Interviewer: The target is a helix-hairpin-helix domain-containing protein from Selenomonadaceae.

Target sequence: IRNHIINFVSRDAMNIKGIGEQNIKALIEAGYIKDIADIFVLKNHRDELIEKGIIGKEKNTDKVLAVIEESKNNEPQRLLTGFGISGIGKAAARELILHFGSIDALAEADLEAITEVRDIGEISSRAIYDYFRDKVNIDIINRLKAQGVNMVLEDTGIVSDILAGKTVVVTGTLPTLSRNDAKSLIEANGGKAAGSVSRKTDYVLAGEAAGSKLTKAQELGIPVIDEAEFLKMIGQ

Starting nanobody, numbered sequentially: QVQLVESGGGLVQAEGSLRLSCLVSGDSLSRYVAGWYRQAPGKQREFVARIYRAGNTYYADSVRGRFTISKDNSKKTLYLQMGSLQPEDTAVYYCRLWSYGSYWGQGTQVTVSS

Computed backbone of the complex, before any changes:
Amino acid sequence: IRNHIINFVSRDAMNIKGIGEQNIKALIEAGYIKDIADIFVLKNHRDELIEKGIIGKEKNTDKVLAVIEESKNNEPQRLLTGFGISGIGKAAARELILHFGSIDALAEADLEAITEVRDIGEISSRAIYDYFRDKVNIDIINRLKAQGVNMVLEDTGIVSDILAGKTVVVTGTLPTLSRNDAKSLIEANGGKAAGSVSRKTDYVLAGEAAGSKLTKAQELGIPVIDEAEFLKMIGQ
Amino acid sequence: QVQLVESGGGLVQAEGSLRLSCLVSGDSLSRYVAGWYRQAPGKQREFVARIYRAGNTYYADSVRGRFTISKDNSKKTLYLQMGSLQPEDTAVYYCRLWSYGSYWGQGTQVTVSS
């Protein structure tokens, strides 16, 4: 039970930061969580969690609860990784979700259909098939669904012309977006993602440890924006 | 390099039909989730339909029941059968393939006259 919850919050799964092994142990011992679905109802115990200091004081507890809420919008391959099915890591989960489109479609798939998925062998296919025929697992999935956890691979990219004619350079480490995610969002909104800063650059999207590209933007008078401002600019 | 070329657009009367095609070169269509998007003048590009690698489909509410997405992996072609067309369906239609990254076509114009 504890290891399943640790896997669920891990970086490769739901990436719920701020809840470590000691927090999970305390939450289980205090009776707040028995399974991964219980994570999404921790918000109902906010004042008790703060009083007992299980996650931390008020500010830190609210940060963690907010991260939990945001994780409901994760791509479903992250959720699938979080289920901890034997042999089904990040790469396998991605292939399964690209193939079936949703947790529900995967759950309804017969063994032969699962075995057809790229890089999924017979042992892993049976593990997946059996996982979704176990009443305990189905109950957890239904409770996750009731809490609004996303289970469908949707196009979450914004397709607009807000950045039409604009060239954007990404530099440094962004708080939530990978460099490739940022590039995809720039292009989805009509912009051009460039690798170097020039006088033709319209914005520099800068994260932590931004190097010479940030310095060059400042020298050339090019607007520098952070991730929050970028997301607001494209309506996310 | 993956390239997508749309065709089949044109001018059509209201209540008419069109079939759009998207020819994929440079890779196998079967490796991707595939979809259609459209952009009307002065508006944001919007989702129309997608087909997952397993063949199951998903539609925007505005087109459900009127449009059908399909694909032929052997011909490397994605299709959009559009029926009961209305003037508000007028747009440039784009095909898209995605898995980790994303590829877009150049678009084909569909114009529905009243």
């Amino acid at each position: 039970i504890r290891n399943h919850i640790i896997n669920f919050v891990s970086r490769d799964a739901m990436n719920i930061k701020g809840i470590g092994e000691q927090n999970i142990k305390a939450l289980i011992e205090a009776g707040y969580i028995k399974d991964i679905a219980d994570i999404f109802v921790l918000k109902n115990h906010r004042d008790e969690l703060i009083e007992k200091g299980i996650i931390g004081k008020e500010k830190n507890t609210d940060k963690v609860l907010a991260v939990i809420e945001e994780s409901k919008n994760n791509e479903p391959q992250r959720l699938l990784t979080g289920f901890g099915i034997s042999g089904i890591g990040k790469a396998a989960a991605r292939e399964l979700i690209l193939h079936f489109g949703s947790i529900d479609a995967l759950a309804e798939a017969d063994l032969e259909a699962i075995t057809e998925v790229r890089d999924i062998g017979e042992i892993s296919s049976r593990a997946i098939y059996d996982y979704f025929r176990d009443k305990v697992n189905i109950d957890i999935i239904n409770r996750l669904k009731a809490q609004g956890v996303n289970m469908v691979l949707e196009d979450t990219g914004i397709v607009s012309d807000i950045l039409a004619g604009k060239t954007v350079v990404v530099t440094g480490t962004l708080p939530t977006l990978s460099r490739n995610d940022a590039k995809s969002l720039i292009e989805a909104n009509g912009g051009k993602a460039a690798g170097s800063v020039s006088r033709k650059t319209d914005y520099v999207l800068a994260g932590e440890a931004a190097g010479s590209k940030l310095t060059k933007a400042q020298e050339l008078g090019i607007p520098v924006i952070d991730e929050a401002e970028f997301l607001k600019m494209i309506g996310q | 390099q993956v390239q997508l070329v749309e065709s089949g657009g044109g001018l059509v009367q209201a209540e008419g039909s069109l079939r759009l095609s998207c020819l994929v070169s440079g890779d196998s269509l079967s490796r991707y989730v595939a979809g259609w998007y459209r952009q009307a003048p002065g508006k944001q590009r919007e989702f129309v339909a997608r087909i997952y690698r397993a063949g199951n489909t998903y539609y925007a509410d505005s087109v459900r029941g009127r449009f059908t997405i399909s694909k032929d992996n052997s011909k490397k072609t994605l299709y959009l059968q559009m029926g009961s067309l209305q003037p508000e369906d007028t747009a440039v239609y784009y095909c898209r393939l995605w898995s980790y990254g994303s590829y877009w076509g150049q678009g084909t114009q569909v114009t529905v006259s009243s």

Designer: All structures and effects on binding here are computed, and none has been tested experimentally.

Interviewer: What's the binding verdict on R31->K + R53->M + S99->Y + Y100->D?

Designer: Favorable: predicted binding is much stronger, and this becomes the working design. The pose shifts. In the binder's CDR3, Y99 packs against target E95, L98 and R118, while D100 forms a salt bridge with target R94. In CDR1, K31 eases a like-charge encounter with target R118. In CDR2, M53 gives up a salt bridge to target E95 but adds a backbone hydrogen bond to target H99. No single mutation can be credited.

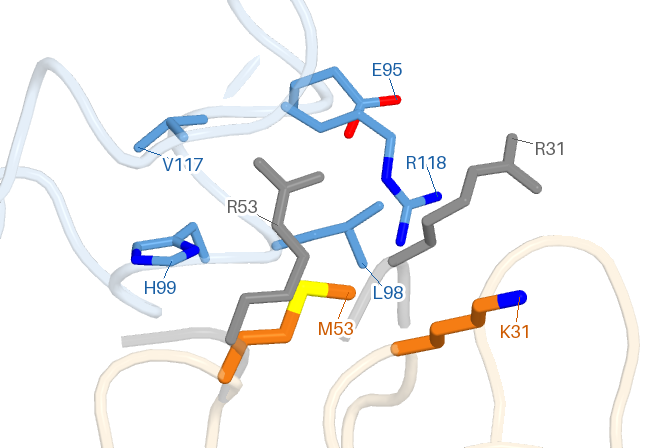
R53->M and R31->K near target E95, L98, H99 and R118, with old side chains gray, new ones orange and target residues blue. Each close-up shows one of several predicted models, with close polar atoms joined by dashes; the text follows the consensus of the predictions, so the two can differ.

Interviewer: Does A54->G reduce the binder's affinity for the target?

Designer: No, it raises predicted affinity, so it carries forward. Glycine loses alanine's packing on target H99 and F100 but keeps the backbone hydrogen bond to H99. Binder M53 switches its backbone bond to target L98. Glycine's flexibility may let CDR2 settle better against this helix.

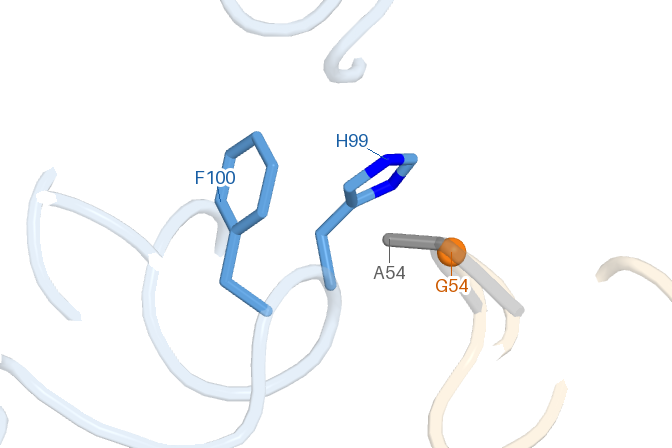
A54->G beside target H99 and F100.

Interviewer: Would M53->Y + G54->T + N56->I + W98->D be a gain or a loss?

Designer: A large predicted loss, with no reliable pose. Threonine may crowd the binder's CDR2 turn, and isoleucine cannot replace N56's hydrogen bond to the backbone of target F100. Aspartate would also put negative charge near target D155. The culprit is uncertain.

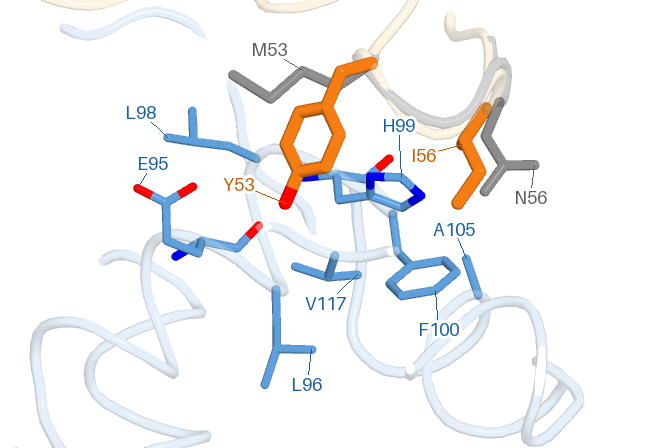
M53->Y and N56->I, laid onto the working design's pose near target L98, H99 and F100.

Interviewer: What would you expect from K31->R + Y58->W?

Designer: Expect roughly unchanged binding, so the working design stays. Tryptophan packs on target V152 as tyrosine does, and the larger ring apparently adds little. Binder R31 brings positive charge close to target R118 again.

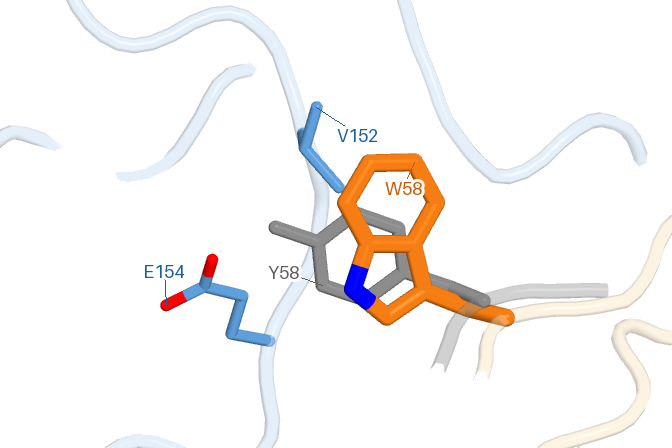
Y58->W beside target V152 and E154.

Interviewer: Which direction does binding move with M53->E + D100->Y?

Designer: Sharply downward in the prediction, and the model finds no convincing placement. The pair replaces a methionine resting on target L98 and H99 and removes the aspartate that pairs with target R94. This variant cannot separate their effects.

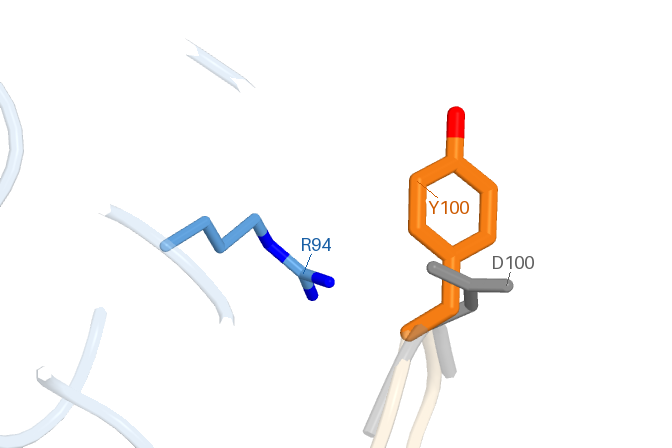
D100->Y, laid onto the working design's pose beside target R94.

Interviewer: What's the verdict on G54->D?

Designer: Unfavorable: much weaker predicted binding, without a dependable pose. Binder G54 sits backbone to backbone with target H99. Since even alanine does less well there, I infer that a larger, charged side chain fits the turn poorly.

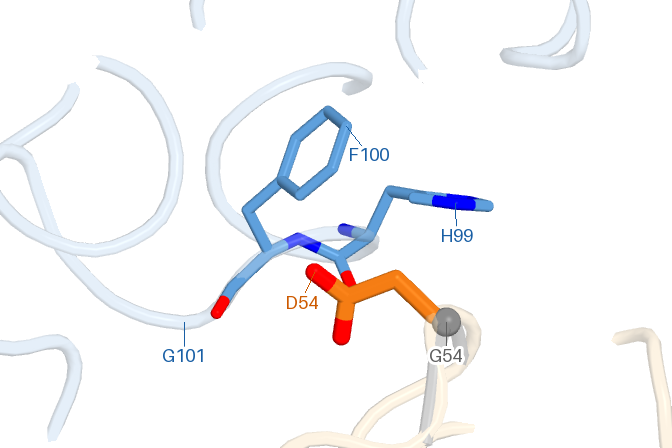
G54->D, laid onto the working design's pose near target H99, F100 and G101.

Interviewer: Does D100->Y alone reduce affinity?

Designer: No, predicted affinity stays about level, and we keep aspartate. The salt bridge to target R94 goes, but tyrosine hydrogen-bonds to target R94 and E95 and packs on R94 and L98. These contacts plausibly compensate. So this mutation alone doesn't explain the drop seen alongside M53->E.

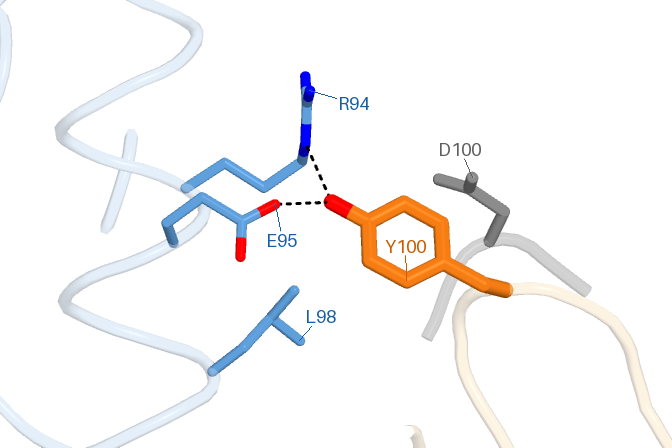
D100->Y among target R94, E95 and L98.

Interviewer: Is M53->P + Y58->E + Y99->S + D100->Y a gain or a loss?

Designer: A heavy loss, as modeled. Proline loses the backbone bond to target L98, glutamate only grazes target V152, and serine gives up packing on target E95 and L98. Binder Y100 still reaches target R94 and E95, but the pose shifts, and binder R50 and Y52 lose their hydrogen bonds to target L153's backbone. The damage may be shared.

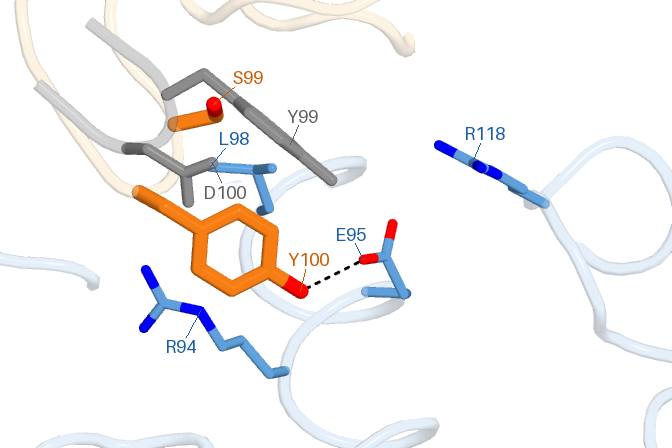
Y99->S and D100->Y near target R94, E95, L98 and R118.

Interviewer: What would you expect from K31->R by itself?

Designer: Expect about the same binding, so lysine stays. Lysine hardly reaches target R118, whereas arginine brings its like charge close, and binder R50 loses a salt bridge to target D155. Neither change appears costly.

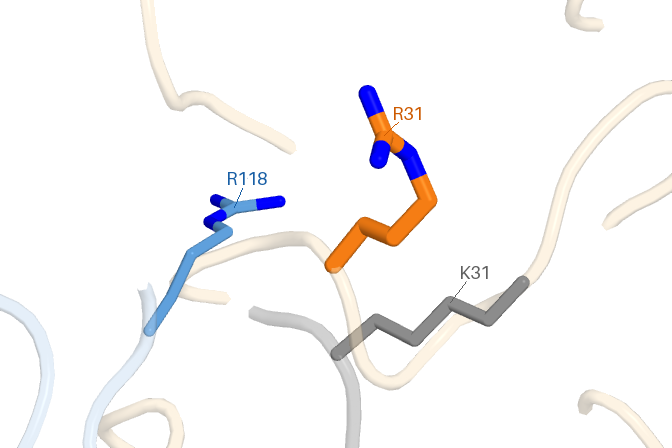
K31->R beside target R118.

Interviewer: Which way does binding move with N56->Y + D100->S?

Designer: It stays essentially flat in the prediction, and neither is kept. Binder Y56 trades a hydrogen bond to target F100's backbone for packing on target H99 and F100. Binder S100 makes no lasting contact, which again suggests that the salt bridge to target R94 is dispensable.

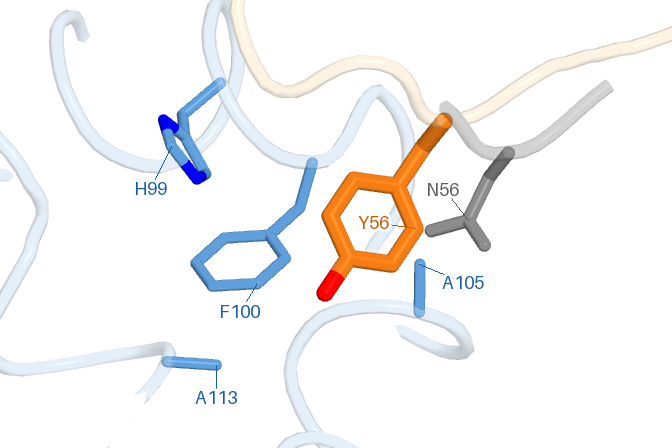
N56->Y near target H99, F100 and A105.

Interviewer: What's the binding verdict on Y52->K + G55->D?

Designer: Unfavorable: far weaker predicted binding and no trustworthy pose. Binder Y52 packs on target F100, G101 and L153 and hydrogen-bonds to L153's backbone. A flexible, charged lysine probably replaces that ring poorly, though aspartate could also disturb the CDR2 turn near target H99.

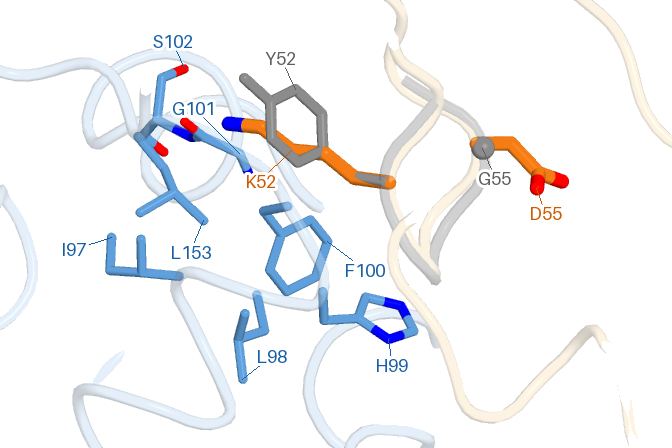
Y52->K and G55->D, laid onto the working design's pose near target H99, F100, G101 and L153.

Interviewer: Does Y99->G reduce affinity?

Designer: No, the prediction leaves it much as it is, and tyrosine stays. The ring's contacts with target E95, L98 and R118 vanish, but the backbone bond to target R94 survives. Binder W98 gains packing on target L153 and E154, which may offset the loss.

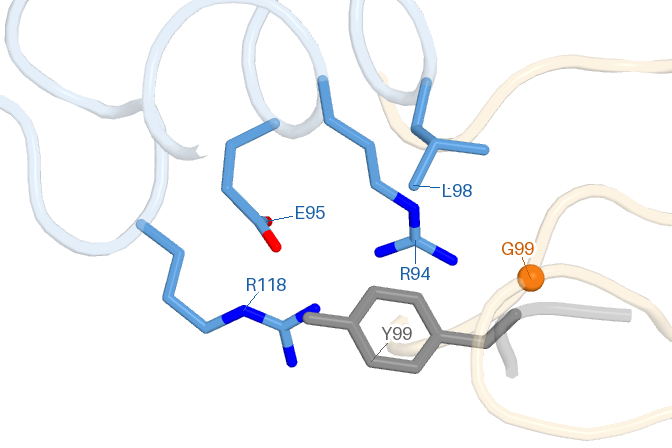
Y99->G near target R94, E95, L98 and R118.

Interviewer: Would K31->R + M53->E be a gain or a loss?

Designer: A predicted gain, giving a new working design. Binder E53 keeps the packing and backbone bond with target L98 and adds a hydrogen bond to target H99. Binder R31 only brushes target L98 and R118, while binder S30 gains a backbone bond to R118 and binder W98 packs on target L153 and E154.

K31->R alone changes little, which points to glutamate or the combination. The contacts don't explain why glutamate fares so differently with D100->Y.

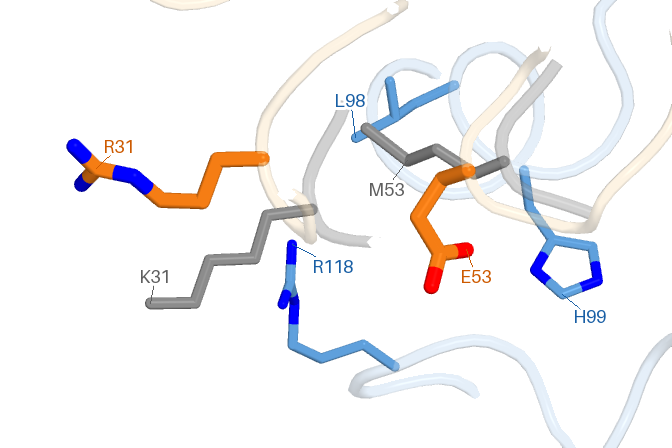
M53->E and K31->R near target L98, H99 and R118.

Interviewer: What would you expect from Y52->N + R96->N + Y99->W + S102->L?

Designer: Expect much weaker binding, with no credible pose. The binder loses Y52's ring and R96's salt bridge to target D155. Tryptophan must fit where binder Y99 now packs on target Q77, R94, L98 and L153, while leucine replaces a serine with no steady contact. I suspect the first two changes, but neither is isolated.

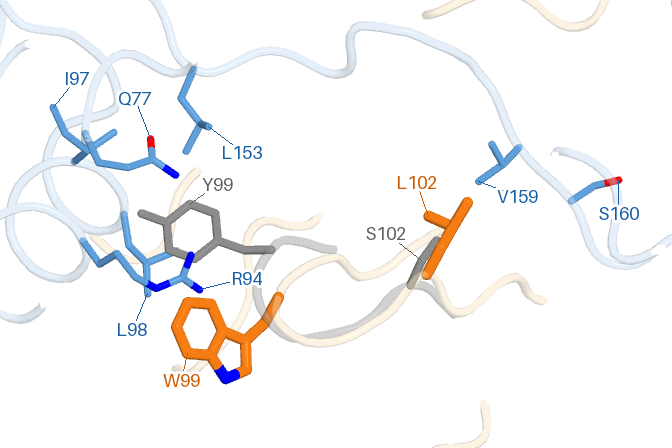
Y99->W and S102->L, laid onto the working design's pose near target Q77, R94, L98 and L153.

Interviewer: Which direction does binding move with Y99->S + D100->Y?

Designer: Steeply downward, by prediction. Serine keeps the backbone bond to target R94 but loses the ring's packing. Binder Y100 contacts target R94 and E95, yet the pose shifts, and binder E53 loses its bond to target H99 and approaches the like-charged target E95. Each position tolerates a change alone in the previous working design, so the pairing or the new background may be responsible.

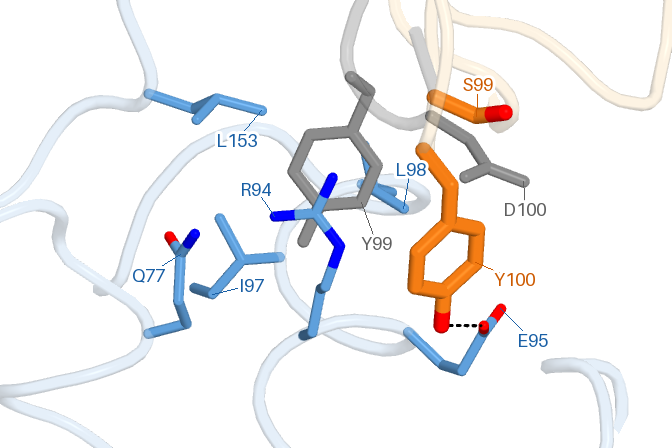
Y99->S and D100->Y near target Q77, R94, E95 and L98.

Interviewer: What's the verdict on V33->A?

Designer: Unfavorable: weaker predicted binding, so valine stays. Both side chains make only glancing contact with target L98 and L153. However, binder S30 loses its backbone bond to target R118, and binder W98 comes off target L153. Valine may support its neighbors from CDR1.

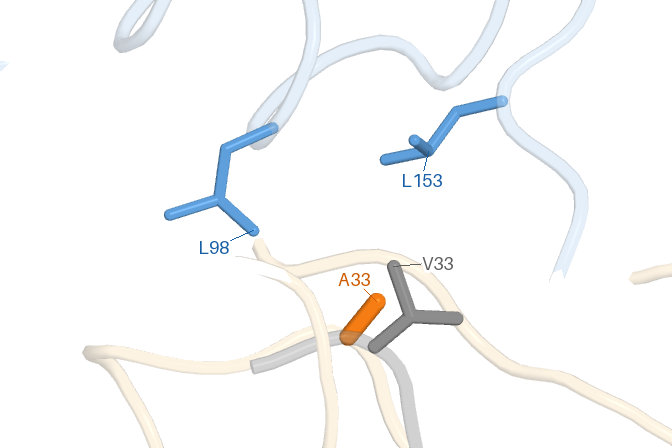
V33->A near target L98 and L153.

Interviewer: Which design is best overall?

Designer: The one reached with K31->R + M53->E, predicted to bind far better than the start. Its net mutations are R53->E + A54->G + S99->Y + Y100->D.

Final sequence: QVQLVESGGGLVQAEGSLRLSCLVSGDSLSRYVAGWYRQAPGKQREFVARIYEGGNTYYADSVRGRFTISKDNSKKTLYLQMGSLQPEDTAVYYCRLWYDGSYWGQGTQVTVSS

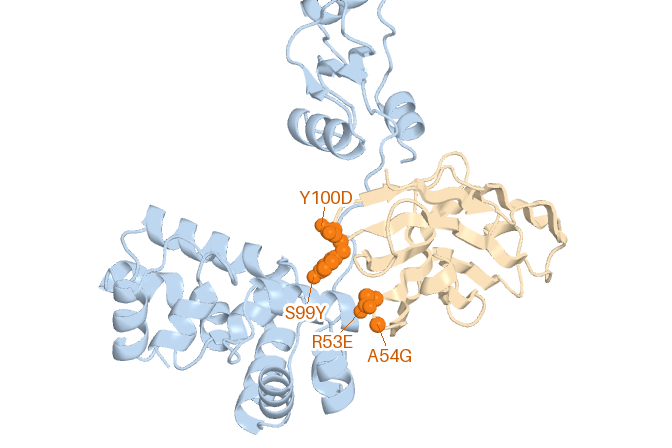
The whole final complex, with the target pale blue, the binder pale orange and side chains differing from the start as orange spheres.

Interviewer: What does this target want from a binder?

Designer: The predictions favor a CDR2 lying close against target L98 to G101. That means an aromatic Y52 reaching target L153, E53 bonding with target L98 and H99, and glycine at binder position 54.

Positive binder residues R50 and R96 meet target E154 and D155, while binder W98 and Y99 pack around target L153. Framework residues Y37, R45 and W104 cover target I158, though their importance is untested. Keep valine at binder position 33 for its apparent support.

Binder positions 31, 56, 58, 99 and 100 tolerate some substitutions, depending on context. The predictions argue against adding a side chain at binder position 54, replacing Y52, or pairing D100->Y with M53->E or Y99->S, although the case for Y52 rests on combined mutations.